The target was a Bacillota protein of the pyridoxamine 5'-phosphate oxidase family: MLTKKFKETLEYEGSVSLTSWGSDNHPHVTGTWISYLHLTNDERILAPAAGMHYLEEDIKVNDTIYLMLGVREVEGKNGYQGIGFRVSAKAKLISSGPDYAMMKEKYPFLRAVLELTPLEVEQLL

The starting design was an 89-residue minibinder: SSLQEILEELFEYMEKVIEELKKDPIFIRLFNEYKGTPEANEKLFRELYEQARDDIREYLSENPGDSEEKRLKYVKQMVIYVGKQLLLQ

Structure prediction before any mutation:
């Protein structure tokens, strides 16, 4: 599911938008950075979570979220200088276990680990 | 007394964190856009530390057994995180 181009994109820095909904009648958008995203061997994405209050409440009701990310350093479709992705994923907060321990070592400030299991990865550019 | 001791510890950690952030490639790149003097960059680092102050105080009070290395790592990573989140604003 995660292509070579997607993995190459994660070698560069860019902002990442996270969209969730469900706790009220409004979608909620928060952000992170590609440098905070860590791929596991089984194609999950881990990120430190601190202060993602609406997302945390939304995923209790609807655990599907959307991610948007892109960088200019990777060539996209038709020779365009830049690549972008939309990812839909199942989201879960982890507060114990080996993934949590590894991420807590890297980011001691985190309150939880946001675990993303991709459902669909669409290259937009 | 106990509050004063916490505040003195925070000052000491702030100075150590500022020196580490001055060497951090992410913050060097981030602040090159200010085209600022060393004084302006240091002022910005101190402002980021002040924004993280309450979280840092809470961490220090909840983790009295952590090594100085672990405490400095927490403070550095927290200040970096605050700075990066402000850029998303």

The site on the target combined a nonpolar loop patch at Pro108 and Phe109, a strand running from Gly31 to Trp33, and nearby Ser35, Tyr36 and Ala50. Target Glu13 and Glu105 added negative charge. The starting binder met this surface with its fourth helix. Each round was compared with the baseline, the best design up to that point. All structures and binding outcomes described here were computed predictions, not experimental observations.

## Round 1: K73A/K84V

With K73A/K84V, predicted affinity fell sharply. Binder Lys73 had formed a salt bridge with target Glu105 and hydrogen-bonded to its backbone. Binder Lys84 had paired with target Glu13, hydrogen-bonded to Ser35 and, through its own backbone, to Trp33, and rested against Trp33 and Tyr36. The short, nonpolar replacements could supply neither charge, and no reliable binding pose emerged.

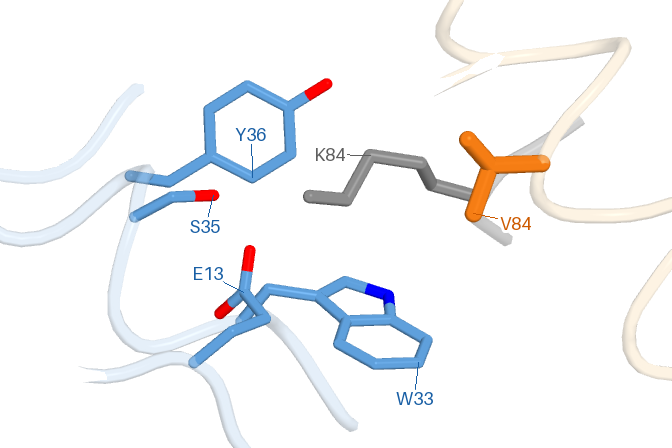
K84V overlaid on the baseline pose, with the old side chain gray, the new one orange, and target Glu13, Trp33, Ser35 and Tyr36 blue. The close-ups each come from a single predicted structure, whose polar contacts are dashed; a bond that most other predictions lack is treated as absent in the text.

## Round 2: I26V

The I26V variant was predicted to perform like the baseline. Neither side chain at this helix 2 position touched the target consistently, and the change was not kept.

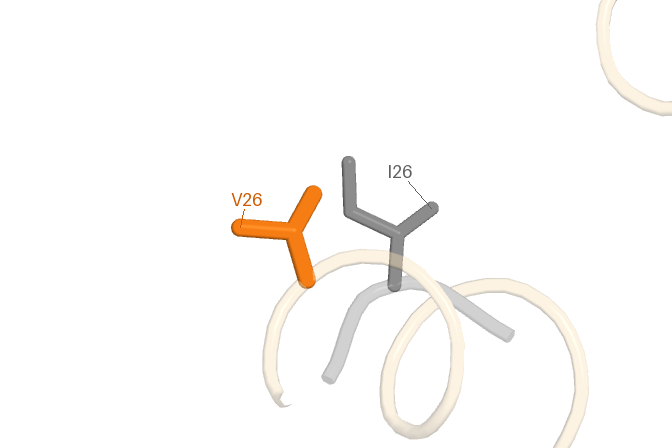
I26V, with no target residue near enough to show.

## Round 3: K84M

K84M left the modelled hold on the target much looser, with no dependable pose. Methionine approximates the length of lysine but lacks its charged amine, suggesting that the polar links to target Glu13 and Ser35 mattered beyond packing alone.

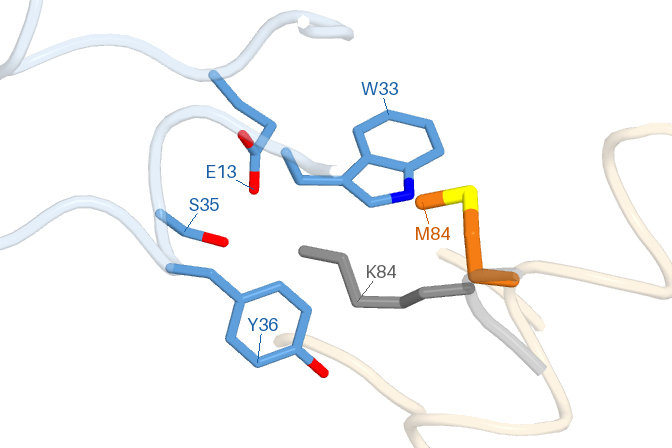
K84M overlaid on the baseline pose, beside target Glu13, Trp33, Ser35 and Tyr36.

## Round 4: Y74I

Y74I weakened predicted binding. Binder Tyr74 had lain against target Pro108 and Phe109, whereas the variant could not be placed with confidence. A flat ring probably suited that patch better than a branched aliphatic side chain.

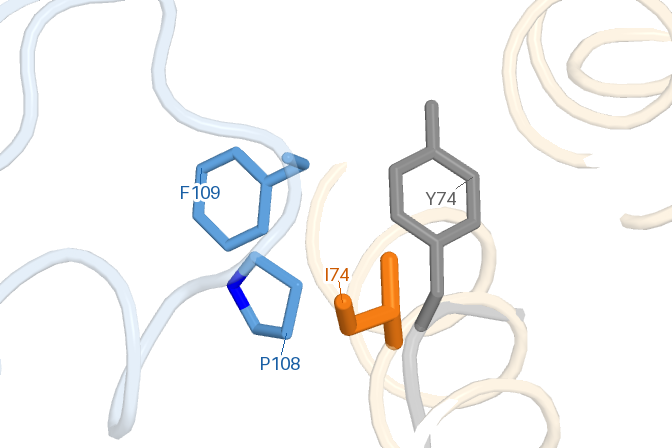
Y74I overlaid on the baseline pose, beside target Pro108 and Phe109.

## Round 5: Y81F/L88K

After Y81F/L88K, computed affinity dropped steeply. Binder Tyr81 had contacted target Tyr36, Ala50 and Phe109 and hydrogen-bonded to the Ala50 backbone, while binder Leu88 had covered target Gly31 to Trp33. The new pose was uncertain. Either the missing hydroxyl or a charge against the strand could have been responsible.

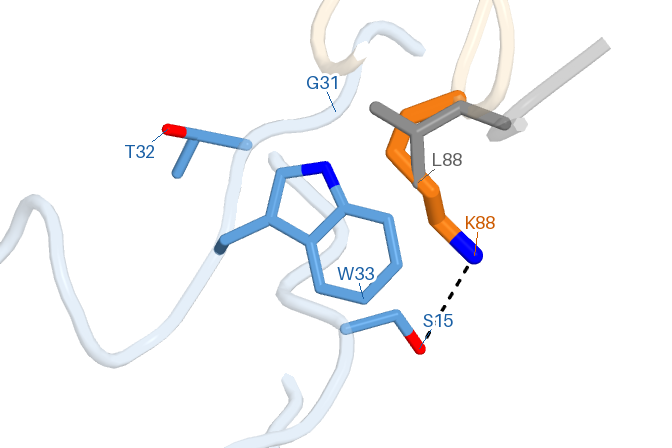
L88K with target Ser15, Gly31, Thr32 and Trp33.

## Round 6: Q77M/I80V

The Q77M/I80V variant was predicted to underperform the baseline. Binder Gln77 had leaned on target Pro108 and Phe109, and binder Ile80 had only grazed target Tyr36. The variant had no trustworthy pose, and the loss could not be assigned to either change.

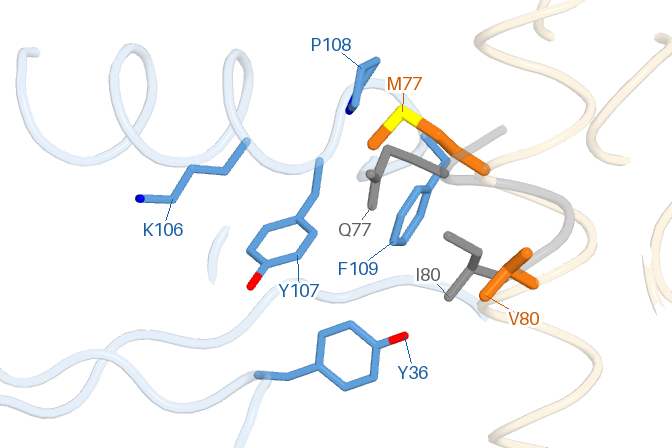
Q77M/I80V with target Tyr36 and Lys106 to Phe109.

## Round 7: I80E/L88F

I80E/L88F greatly loosened the modelled hold, leaving the pose unresolved. It put a charge where binder Ile80 had brushed target Tyr36, and a bulky ring where binder Leu88 had fitted against the target strand. Either might have disturbed the fit.

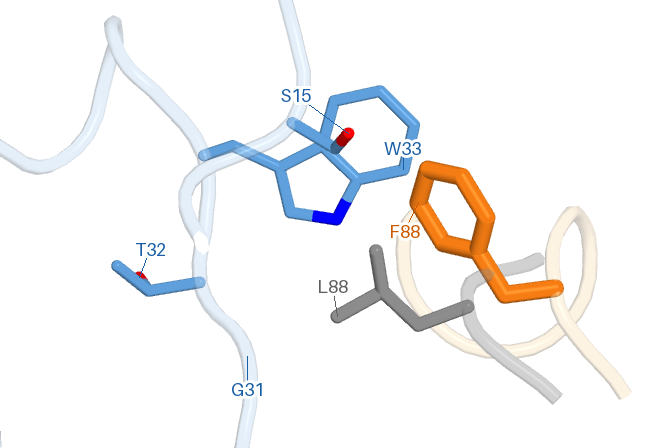
L88F overlaid on the baseline pose, beside target Ser15 and Gly31 to Trp33.

## Round 8: Y74R

Y74R weakened predicted binding severely, and no convincing pose was found. A flexible, charged side chain was probably a poor partner for target Pro108 and Phe109. Like isoleucine, arginine failed to replace the aromatic ring, and its cost was greater.

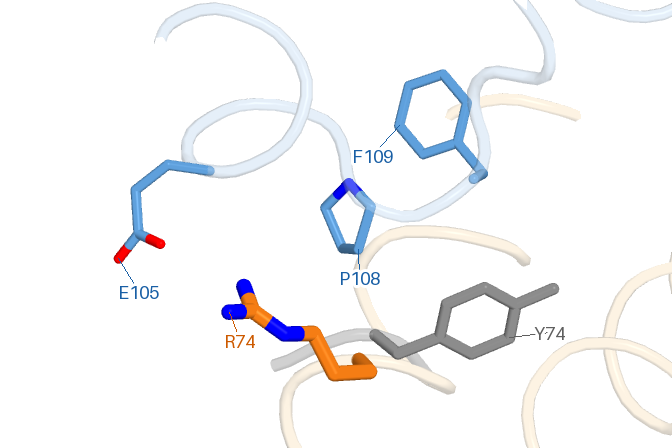
Y74R with target Glu105, Pro108 and Phe109.

## Round 9: Q85F

With Q85F, expected affinity fell far below the baseline. Binder Gln85 had made only glancing contact with target Gly31 to Trp33, too little to explain the loss. There may have been no room for a ring, but the pose was too uncertain to tell.

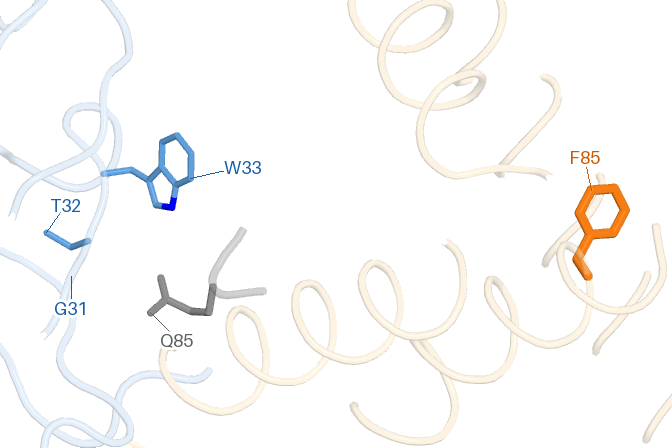
Q85F overlaid on the baseline pose, beside target Gly31, Thr32 and Trp33.

## Round 10: Y81I/K84R

The Y81I/K84R variant was predicted to perform far worse than the baseline and lacked a reliable pose. Isoleucine removed the ring and hydroxyl that had faced target Tyr36, Ala50 and Phe109. Arginine kept the charge that had paired with target Glu13, but in a broader group. Their effects were not separated in this round.

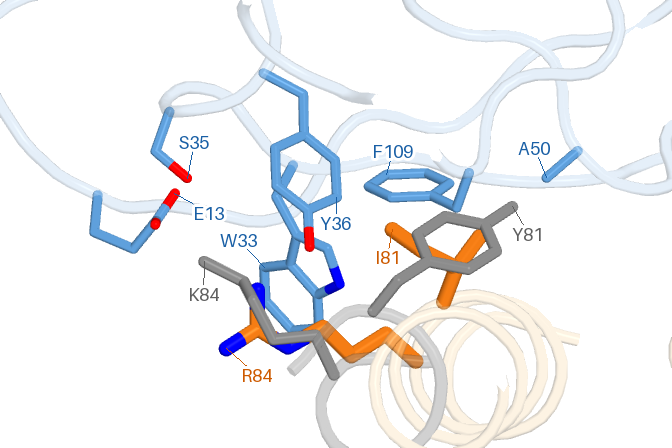
Y81I/K84R with target Glu13, Trp33, Ser35, Tyr36, Ala50 and Phe109.

## Round 11: Q77E/M78K

Q77E/M78K tightened the modelled hold, and the variant became the baseline. Like their predecessors, binder Glu77 lay against target Pro108 and Phe109, and binder Lys78 against Phe109, presumably through their methylene groups. Binder Lys73 lost its salt bridge and hydrogen bond to target Glu105. These contacts did not explain the gain, and neither change was tested alone.

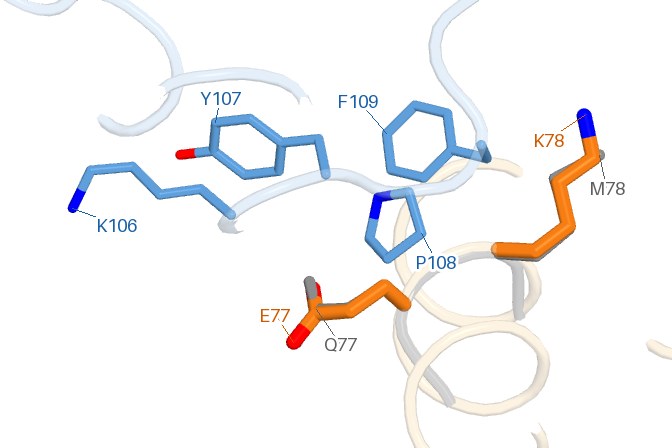
Q77E/M78K with target Lys106, Tyr107, Pro108 and Phe109.

## Round 12: E68R

E68R greatly strengthened predicted binding and was carried forward. Neither residue at this helix 4 position had lasting contact with the target. On helix 2, however, binder Leu30 now met target Glu13, and binder Tyr34 touched and hydrogen-bonded to target Ser15. The charge reversal may have acted indirectly, through overall electrostatics or the arrangement of the helices.

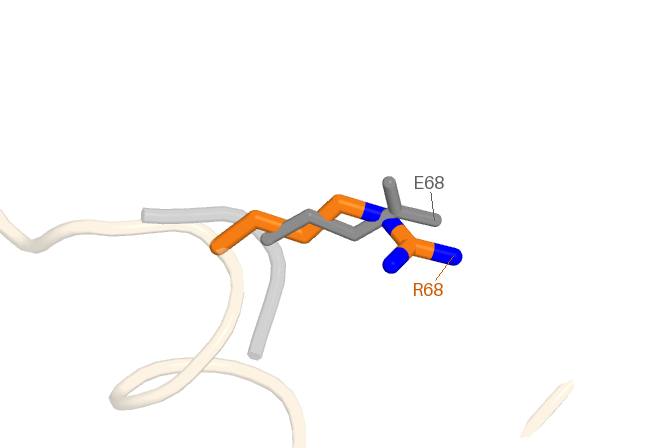
E68R, with no target residue close enough to draw.

## Round 13: Y81I

With Y81I alone, computed affinity declined sharply. Binder Tyr81 had still nestled against target Tyr36, Ala50 and Phe109, and the variant could not be reliably positioned. Because this baseline lacked the Ala50 hydrogen bond, the loss probably reflected the missing ring.

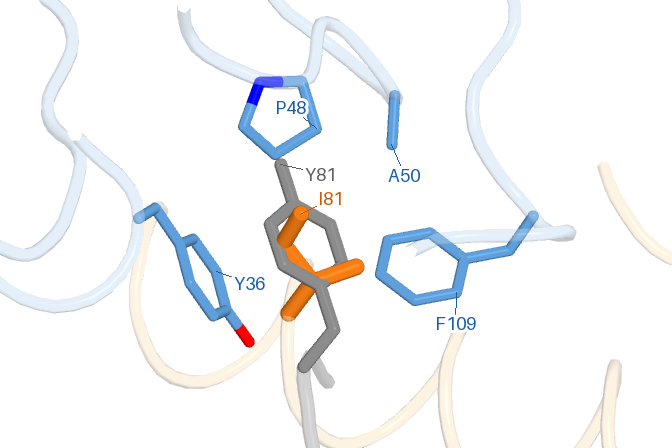
Y81I with target Tyr36, Pro48, Ala50 and Phe109.

## Round 14: E77N/L87F

The E77N/L87F variant was predicted to fall short of the baseline. Binder Asn77 stayed against target Pro108 and Phe109, but binder Phe87 only skimmed target Trp33, where leucine had packed. Binder Lys73 regained its bonds to target Glu105, while the helix 2 contacts with target Glu13 and Ser15 disappeared. The losses apparently outweighed that recovery, though neither change was isolated.

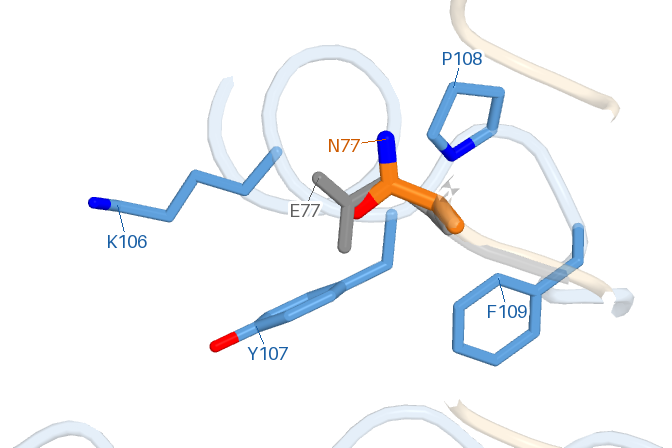
E77N with target Lys106, Tyr107, Pro108 and Phe109.

## Round 15: K84N

K84N left the modelled hold far looser. The binder adopted a different pose, in which its Asn84 scarcely reached target Trp33 and the links to target Glu13, Ser35 and Tyr36 were gone. Together with K84M, this suggested that neither polarity nor length sufficed without the positive charge.

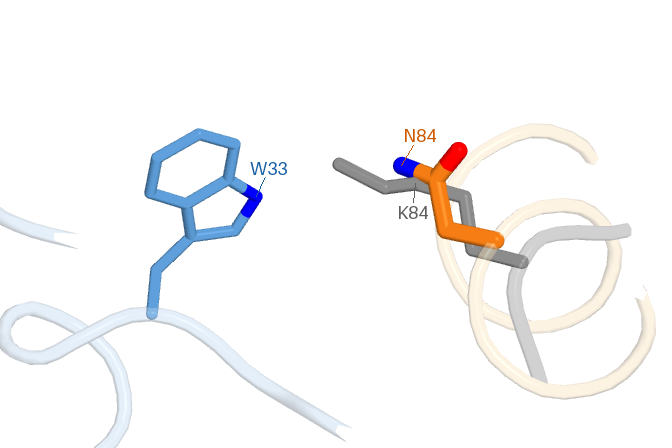
K84N beside target Trp33, with the previous binder overlaid on the new pose.

## Round 16: Q4E

Q4E left predicted binding about as it was and was not kept. This helix 1 position made no stable target contact before or after. Elsewhere, binder Lys73 gained packing against target Lys106, and binder Tyr34 lost its packing against target Ser15.

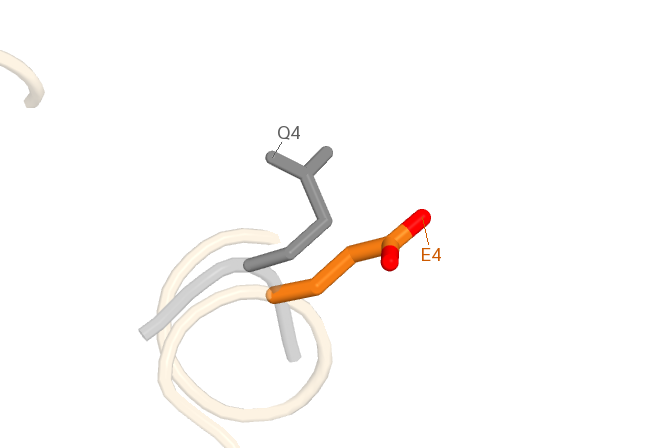
Q4E, with no target residue near enough to appear.

## Round 17: V17T/V82A

With V17T/V82A, expected affinity was roughly maintained, and the baseline stood. Binder positions 17, on helix 1, and 82, on helix 4, had no persistent target contact in either design, consistent with their tolerance.

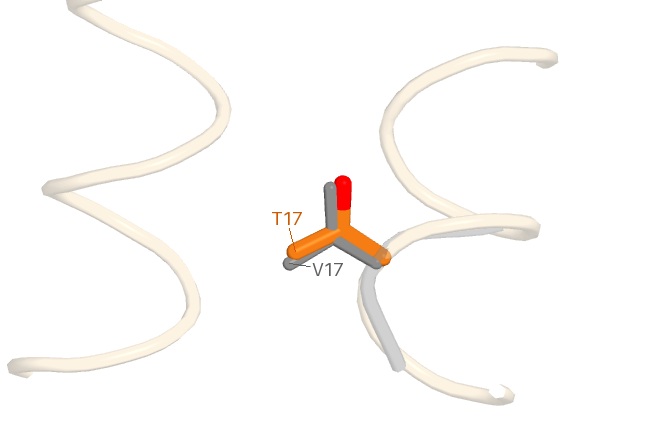
V17T, with no target residue within drawing range.

## The final design

The best design carried E68R/Q77E/M78K and was predicted to bind far better than the start: SSLQEILEELFEYMEKVIEELKKDPIFIRLFNEYKGTPEANEKLFRELYEQARDDIREYLSENPGDSREKRLKYVKEKVIYVGKQLLLQ

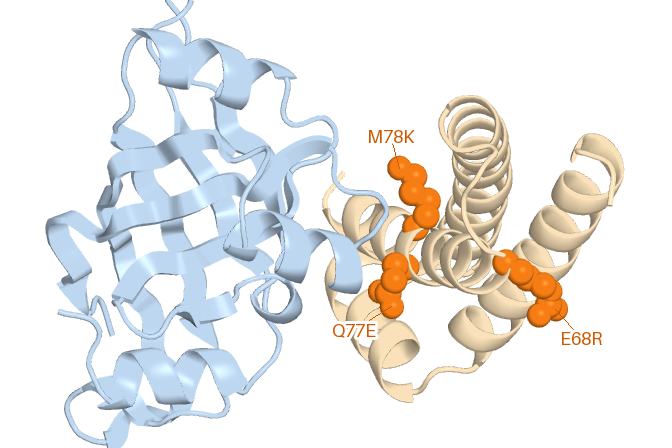
The final complex, with the target pale blue, the binder pale orange and the changed side chains as orange spheres.

The final interface was modelled with confidence. Helix 4 remained central, with binder Gln85 hydrogen-bonded to the backbone of target Gly31. Binder Leu30 and Tyr34 met target Glu13 and Ser15, respectively, and both rested on target Trp33. On helix 3, binder Glu58 and Glu62 formed salt bridges with target Arg111.

The predictions favored a binder with lysine at 84 to reach target Glu13 and Ser35, and tyrosine rings at 74 and 81 to cover target Pro108, Phe109, Tyr36 and Ala50. They also favored Glu77 and Lys78 as a pair, and Arg68 outside the contact surface, whereas the salt bridge from binder Lys73 to target Glu105 appeared dispensable. Along the target's Trp33 strand, they preferred binder Gln85, Leu87 and Leu88, although the leucines were changed only alongside other residues. The changes to avoid in the binder were neutralizing Lys84, removing the ring at 74 or 81, and placing phenylalanine at 85 or, less certainly, at 87 or 88.